The target is DNA-binding protein HU from Chloroflexota, a member of a family of small proteins that bend and compact bacterial DNA.

The target sequence, which may cover only one domain of the protein, is: MTTVSSEKHHSVIGKDELIHQTAARAGLSLKETGKVIDAFTEVVREELARGHEVRLMGFGTWSLRTVAPRKVKSIRGGQQITIPARKRVGFSVGAVLAQAARGQQGRAHGESERQGERRHH

The starting design is a minibinder of 66 residues: MSDSDRAELVRIFKRLAKRMRPHLKRTGRDTPELRAEADALENATEENVRENTLIAHSLLFILLSS

The predicted pose of the binder on its target:
């Protein structure tokens, strides 16, 4: 996270701010909270490396996705280049987390009010 | 994850479980599912602490949701 001269109230908080807010709510020290957060990111990374999904109910699911190979035209020569198949990490937002976004925007209307289309009438 | 990290995380998870229970009651979120997660953290061991890390973050998500 890049903060040059002062903390600003943009839409981005970094790891240090997340640790401070989490520690305050959990009643843990900053050091303890850092260890929990570090352990979490380590476990998520390791499970994805093993090909597993990571699901936190209400929050979301990290999973691996295979992106098919593609042929694109080179900008410089017009030659066709093959971008090989690759793996990417995807994240699927859970209902509780999605509702937080609606509260921020005063969500006026949208299909997302159907809880991410899990239940269609 | 080192042996000393595991022991420390077990202690932290047990403390987190103790703090979560009254919070769940206070916020009206004292459901059987969340109680079971708090129980899992309270009963964490060095052998299962890695799996319990995901449970801990689920409960932290609840604490951070306000």
């Amino acid at each position: 996270m890049t903060t040059v001269s002062s903390e600003k109230h943009h839409s981005v908080i970094g790891k240090d701010e997340l640790i401070h807010q989490t520690a305050a709510r959990a009643g843990l020290s900053l050091k303890e909270t850092g260890k929990v957060i570090d352990a979490f990111t380590e476990v998520v990374r390791e499970e994805l490396a093993r090909g597993h999904e990571v699901r936190l109910m209400g929050f979301g699911t990290w999973s691996l996705r295979t992106v098919a190979p593609r042929k694109v035209k080179s900008i410089r020569g017009g030659q066709q280049i093959t971008i090989p198949a690759r793996k990417r990490v995807g994240f699927s937002v859970g209902a509780v987390l999605a509702q937080a976004a609606r509260g921020q925007q005063g969500r006026a209307h949208g299909e997302s009010e159907r809880q991410g289309e899990r239940r269609h009438h | 994850m080192s042996d000393s990290d595991r022991a420390e995380l077990v202690r932290i998870f047990k403390r987190l479980a103790k703090r979560m229970r009254p919070h769940l009651k206070r916020t009206g979120r004292d459901t059987p599912e969340l109680r079971a997660e708090a129980d899992a953290l309270e009963n964490a061991t060095e052998e299962n602490v890695r799996e319990n890390t995901l449970i801990a973050h689920s409960l932290l998500f609840i604490l951070l949701s306000s």

The site is a largely hydrophobic patch on the target that includes Leu28, Val36, Ala39, Phe40, Val43, Val54 and Phe59. Polar and charged target residues border it, among them Arg25, Glu32, Lys35, Glu46 and Glu47, and the binder meets it with its first and third helices. Every structure and outcome here reflects how a computational model sees the interface, and none comes from a laboratory measurement.

What does S66R do at the binder's C-terminus? It is predicted to be neutral, so the starting design stays. Ser66 only grazes the target's Arg25, and arginine forms no lasting contact with the target. The binder's Arg19 picks up a contact with target Ala26, with no evident benefit. The terminal residue probably sits too far out to matter much.

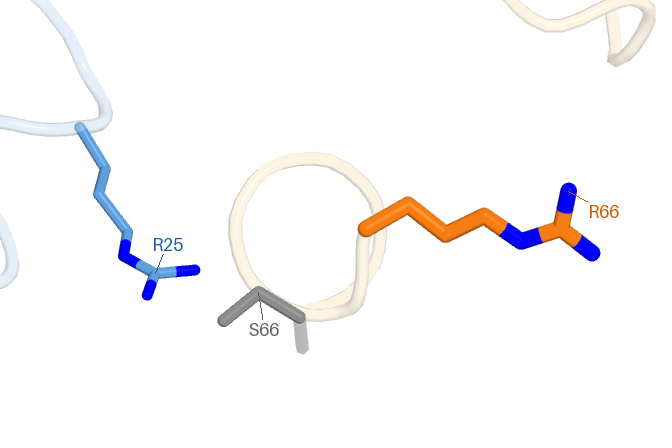
S66R near the target's Arg25, with the old side chain in gray, the new one in orange and target residues in blue. The close-ups each come from a single predicted structure, whose polar contacts are dashed; only those that persist from model to model count as bonds in the text.

How does L54I fare in the binder's third helix? Predicted binding is about the same, and the mutation is not kept. Leucine and isoleucine both lie against the target's Phe40, Val43 and Val54, while the binder's His57 adds a contact with target Leu56. The two side chains are equal in size and similarly hydrophobic, and this surface seems indifferent to where they branch.

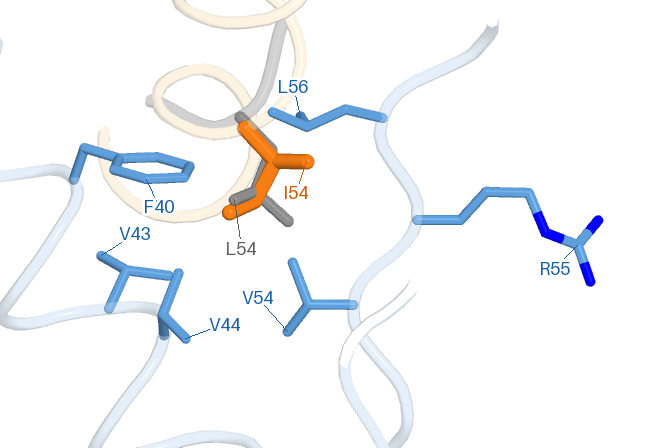
L54I with the target's Phe40, Val43, Val54 and neighboring residues.

What happens with L9H in the first helix? The calculation disfavors it, and Leu9 stays. Leucine rests on the target's Val36, Ala39 and Lys35, whose long side chain offers nonpolar surface too. With histidine, the model cannot place the binder reliably, so there are no new contacts to interpret. A polar ring is plausibly a poor substitute on such a greasy surface.

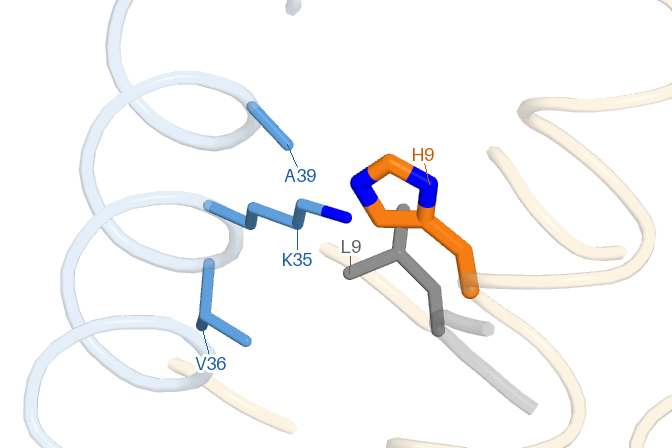
L9H with the target's Lys35, Val36 and Ala39.

What comes of R15K, also in the first helix? Predicted binding is stronger, and this becomes the best design so far. Arg15 forms a salt bridge with the target's Glu32. Lysine preserves it and also lays its chain against Leu28 and Glu32 itself. Elsewhere, binder Ile12 gains a contact with target Lys35, and binder Leu64 loses a backbone hydrogen bond to target Arg25. The slimmer lysine may fit this edge more closely while supplying the same charge.

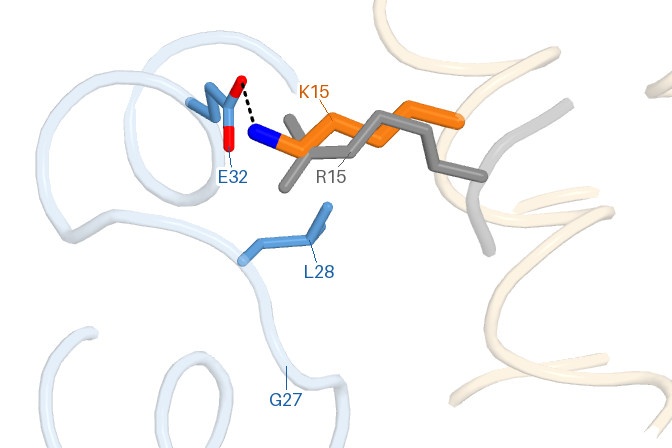
R15K with the target's Gly27, Leu28 and Glu32.

How does L54I behave with Lys15 in place? Again, no real change in affinity is expected, and Leu54 is retained. Isoleucine touches the same target residues as leucine, Phe40, Val43 and Val54, though the binder's Ile12 lets go of target Lys35. In both backgrounds, these two hydrophobic side chains appear interchangeable.

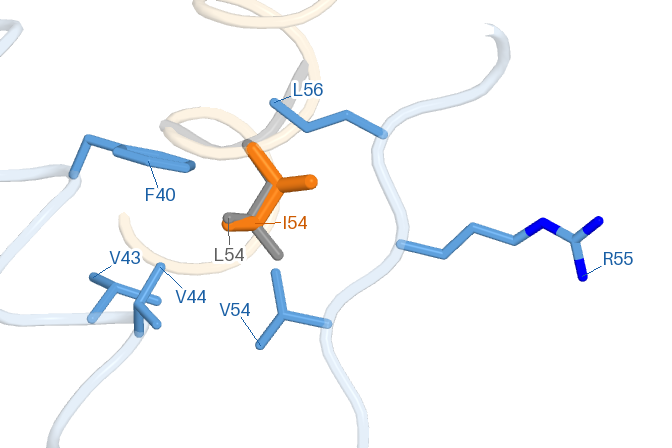
L54I in the Lys15 design, with the target's Phe40, Val43, Val54 and their neighbors.

What about T53M, one residue earlier in the third helix? It is predicted to be strongly deleterious and is discarded. Methionine contacts the target's Ala39, Phe40 and Val43, just as threonine does. Binder Phe13 loses touch with target Val36, while binder Leu64 recovers its hydrogen bond to target Arg25. These changes do not account for so large a drop. One possibility is that the helix lies too close to the target here to accommodate a long side chain.

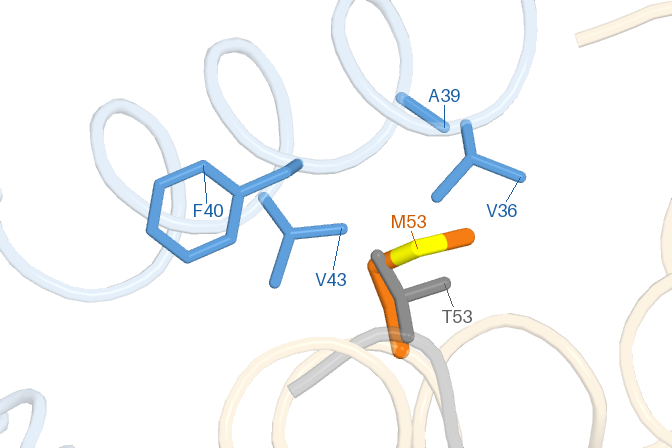
T53M with the target's Val36, Ala39, Phe40 and Val43.

What is the effect of R50Y in the binder's third helix? It is expected to reduce affinity, so the arginine stays. The binder's Arg50 leans on target Val43 and forms salt bridges with Glu46 and Glu47, although it also lies near the target's own Arg50. Tyrosine keeps only the Val43 contact. Attraction to the glutamates seems to be worth more than relief from the nearby positive charge.

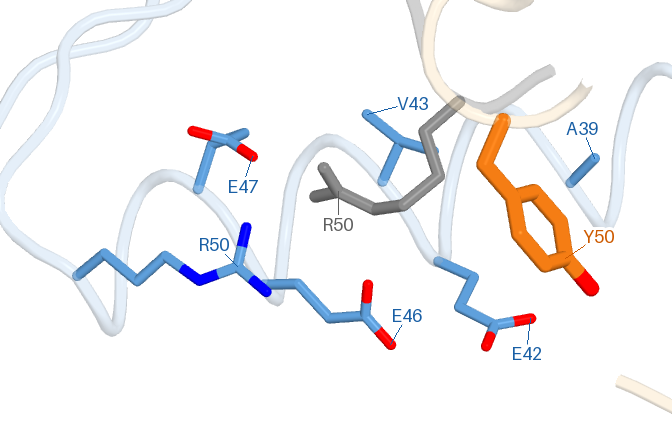
R50Y in the binder, with the target's Val43, Glu46, Glu47 and Arg50.

What does L63A do near the end of the third helix? The calculation favors it, and it joins Lys15 in the best design so far. Leu63 makes a backbone hydrogen bond to the target's Arg25. Alanine keeps that bond and also nestles against Arg25, and the neighboring binder residue Leu64 regains its own backbone hydrogen bond to the same arginine. A small side chain that suits a helix may let this end of the binder settle closer.

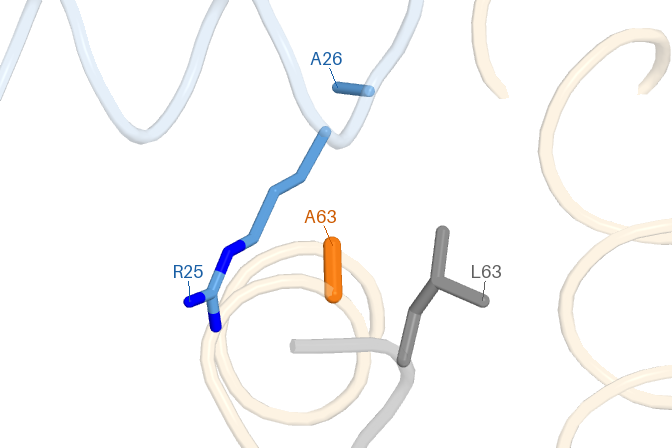
L63A with the target's Arg25 and Ala26.

How does the binder respond to R50M? Predicted binding is weaker, and Arg50 is kept. Methionine holds the contact with target Val43 but cannot form the salt bridges to Glu46 and Glu47. Farther along the helix, binder His57 loses target Phe59, and binder Phe61 loses target Leu97. Since an aromatic ring and a flexible hydrophobic chain both fall short here, the positive charge is probably what counts.

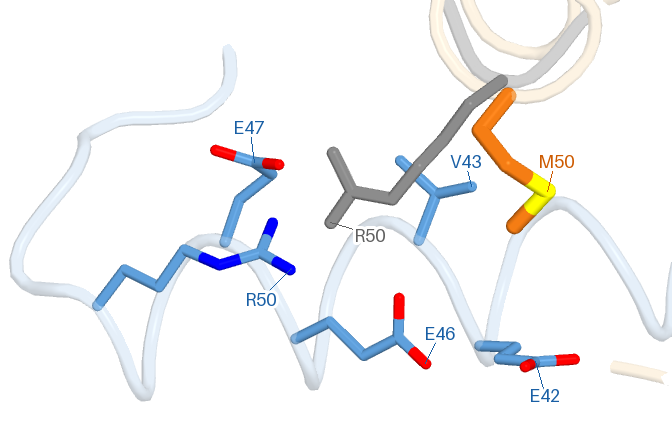
R50M in the binder, with the target's Val43, Glu46, Glu47 and Arg50.

What follows from H57R in the middle of the third helix? Predicted binding is much weaker, and the mutation is dropped. His57 sits against the target's Phe40, Leu56 and Phe59, whereas arginine keeps only Phe40. The binder's Phe61 also comes away from target Val96 and Leu97. A long, charged side chain is likely hard to bury among these hydrophobic residues, and it may disturb the next turn of the helix.

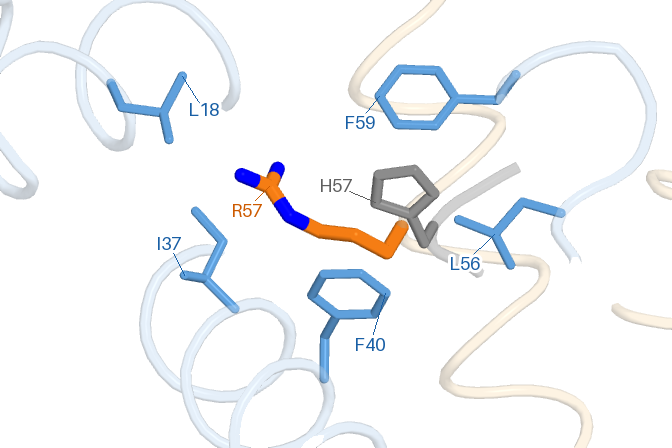
H57R with the target's Leu18, Ile37, Phe40, Leu56 and Phe59.

Where does K15T lead? It is predicted to be deleterious, so Lys15 remains. Lysine lies along the target's Leu28 and Glu32 and pairs with the glutamate's charge. Threonine, short and uncharged, loses the salt bridge and merely brushes Leu28. Taken with the arginine result, this suggests that the position needs both reach and positive charge, with lysine fitting best of those tried.

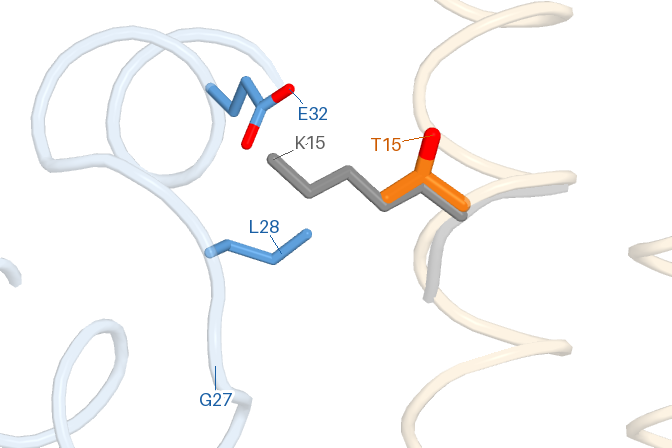
K15T with the target's Gly27, Leu28 and Glu32.

What does H23Y do in the binder's first helix? The calculation disfavors it, and histidine stays. His23 has only a marginal contact with the target's Arg25, and tyrosine has no consistent contact with the target. So small a difference leaves the result unexplained, and the cause could lie within the binder's own fold.

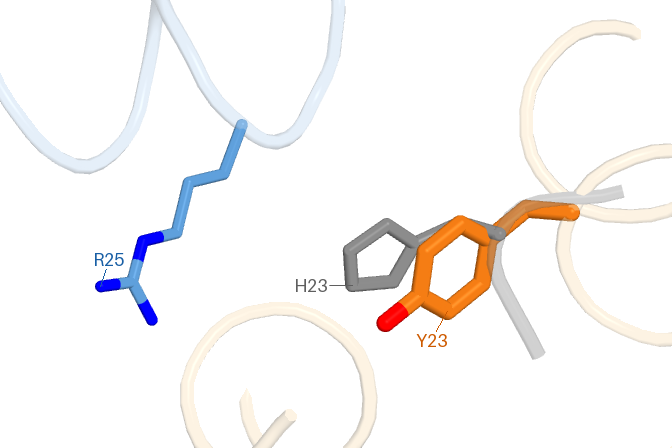
H23Y near the target's Arg25.

How does L64S turn out at the end of the third helix? A reduction in affinity is expected, and Leu64 is retained. Leucine lies against the target's Gln21, Thr22 and Arg25 and makes a backbone hydrogen bond to Arg25. Serine preserves the hydrogen bond but gives up all of that packing. Although these target residues are polar, their carbon atoms apparently offer a useful surface for a hydrophobic side chain.

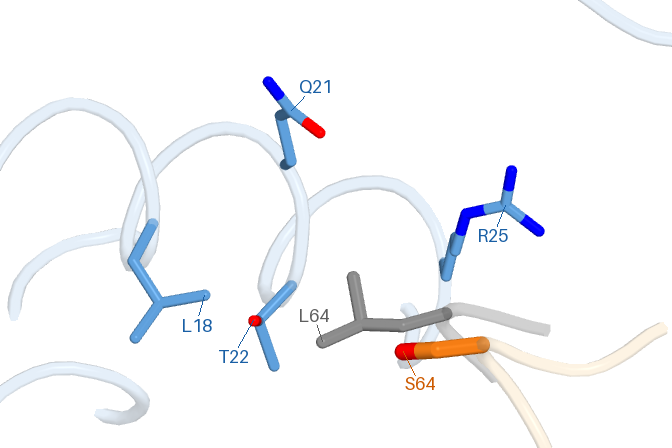
L64S with the target's Leu18, Gln21, Thr22 and Arg25.

What happens with L60Y, a turn earlier on that helix? Predicted binding is weaker, so leucine stays. Leu60 touches the target's Thr22 and Val36. Tyrosine keeps both and extends to Ala26 and Leu28, but the binder's His57 loses target Phe59. Touching more of the target need not mean fitting it better: the larger ring may shift the helix or put its hydroxyl in an unsuitable place.

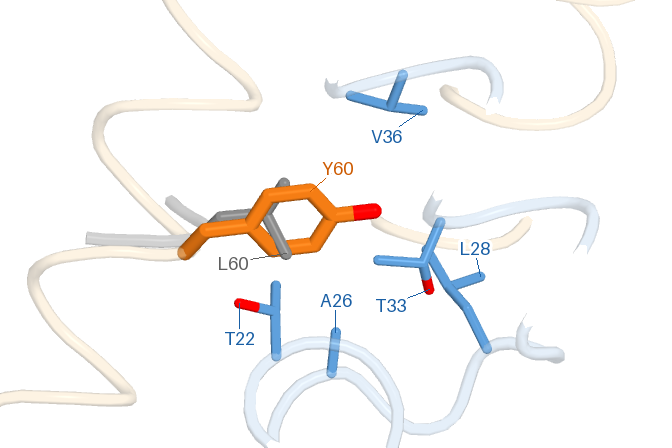
L60Y with the target's Thr22, Ala26, Leu28, Thr33 and Val36.

What is the result of I12Y in the first helix? It is predicted to be highly deleterious and is not carried forward. Ile12 fits against the target's Leu28, Glu32 and Lys35. With tyrosine, the model finds no dependable arrangement of the complex, so the cause can only be inferred. A large, rigid ring may not fit the space that the compact isoleucine occupies.

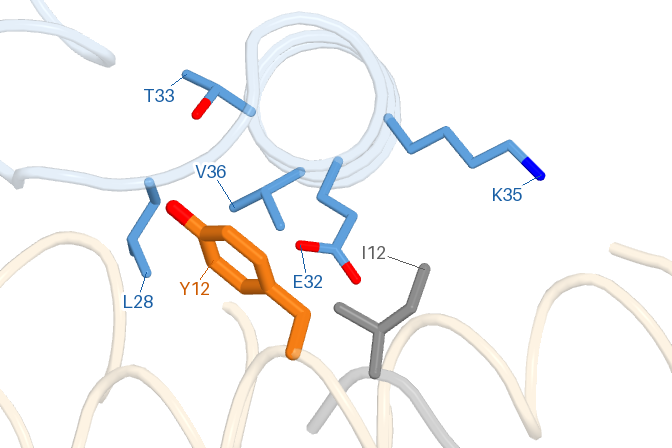
I12Y with the target's Leu28, Glu32, Thr33, Lys35 and Val36.

What does H57A do in the third helix? It is expected to enhance affinity and becomes the best design so far. Histidine contacts the target's Phe40, Leu56 and Phe59, and alanine keeps Phe40 and Leu56. Binder Ala63 gains target Ala26, while binder Phe13 loses target Val36. The contacts alone do not show a clear advantage. Alongside the arginine result, however, this suggests that a small nonpolar residue suits the hydrophobic surface better than a bulky polar or charged one.

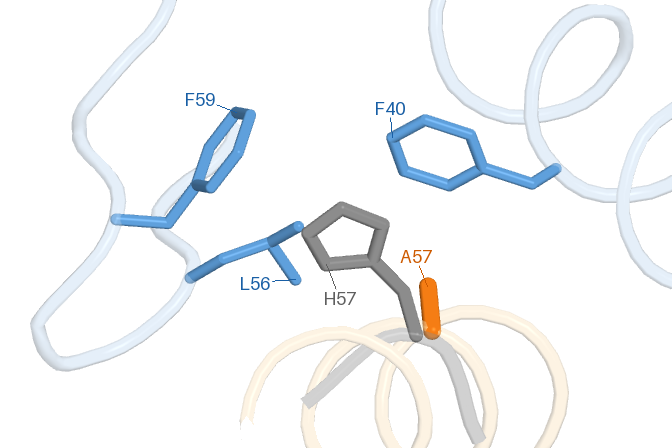
H57A with the target's Phe40, Leu56 and Phe59.

The best design overall carries R15K, L63A and H57A. Its predicted binding is much stronger than that of the starting design, and its interface is modelled with confidence.

Its sequence is: MSDSDRAELVRIFKKLAKRMRPHLKRTGRDTPELRAEADALENATEENVRENTLIAASLLFIALSS

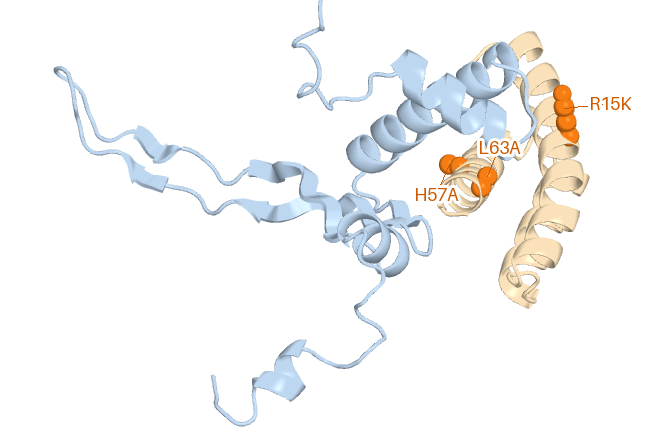
The final complex, with the target in pale blue, the binder in pale orange and the side chains that differ from the start as orange spheres.

What, then, does this target want from a binder? The predictions favor a close-fitting hydrophobic center. On the binder's first helix, that means Leu9 against target Val36 and Ala39, and Ile12 against target Leu28. On the third, it means compact Thr53 and leucine or isoleucine at position 54, both against target Phe40 and Val43, with Leu60 and Leu64 near target Thr22. Binder Phe61 meets target Phe59 and Val96, though no mutation tests it. Alanine is preferred at binder positions 57 and 63, even though it replaces larger residues.

At the edges, the calculations favor positive charges facing the target's glutamates: Lys15 opposite Glu32, and the binder's Arg50 opposite Glu46 and Glu47. They disfavor removing those charges, placing polar residues at binder positions 9 or 64, and introducing larger side chains at 12, 53, 57 or 60. Away from the center, tyrosine at binder position 23 is also disfavored, and arginine at 66 brings no predicted gain.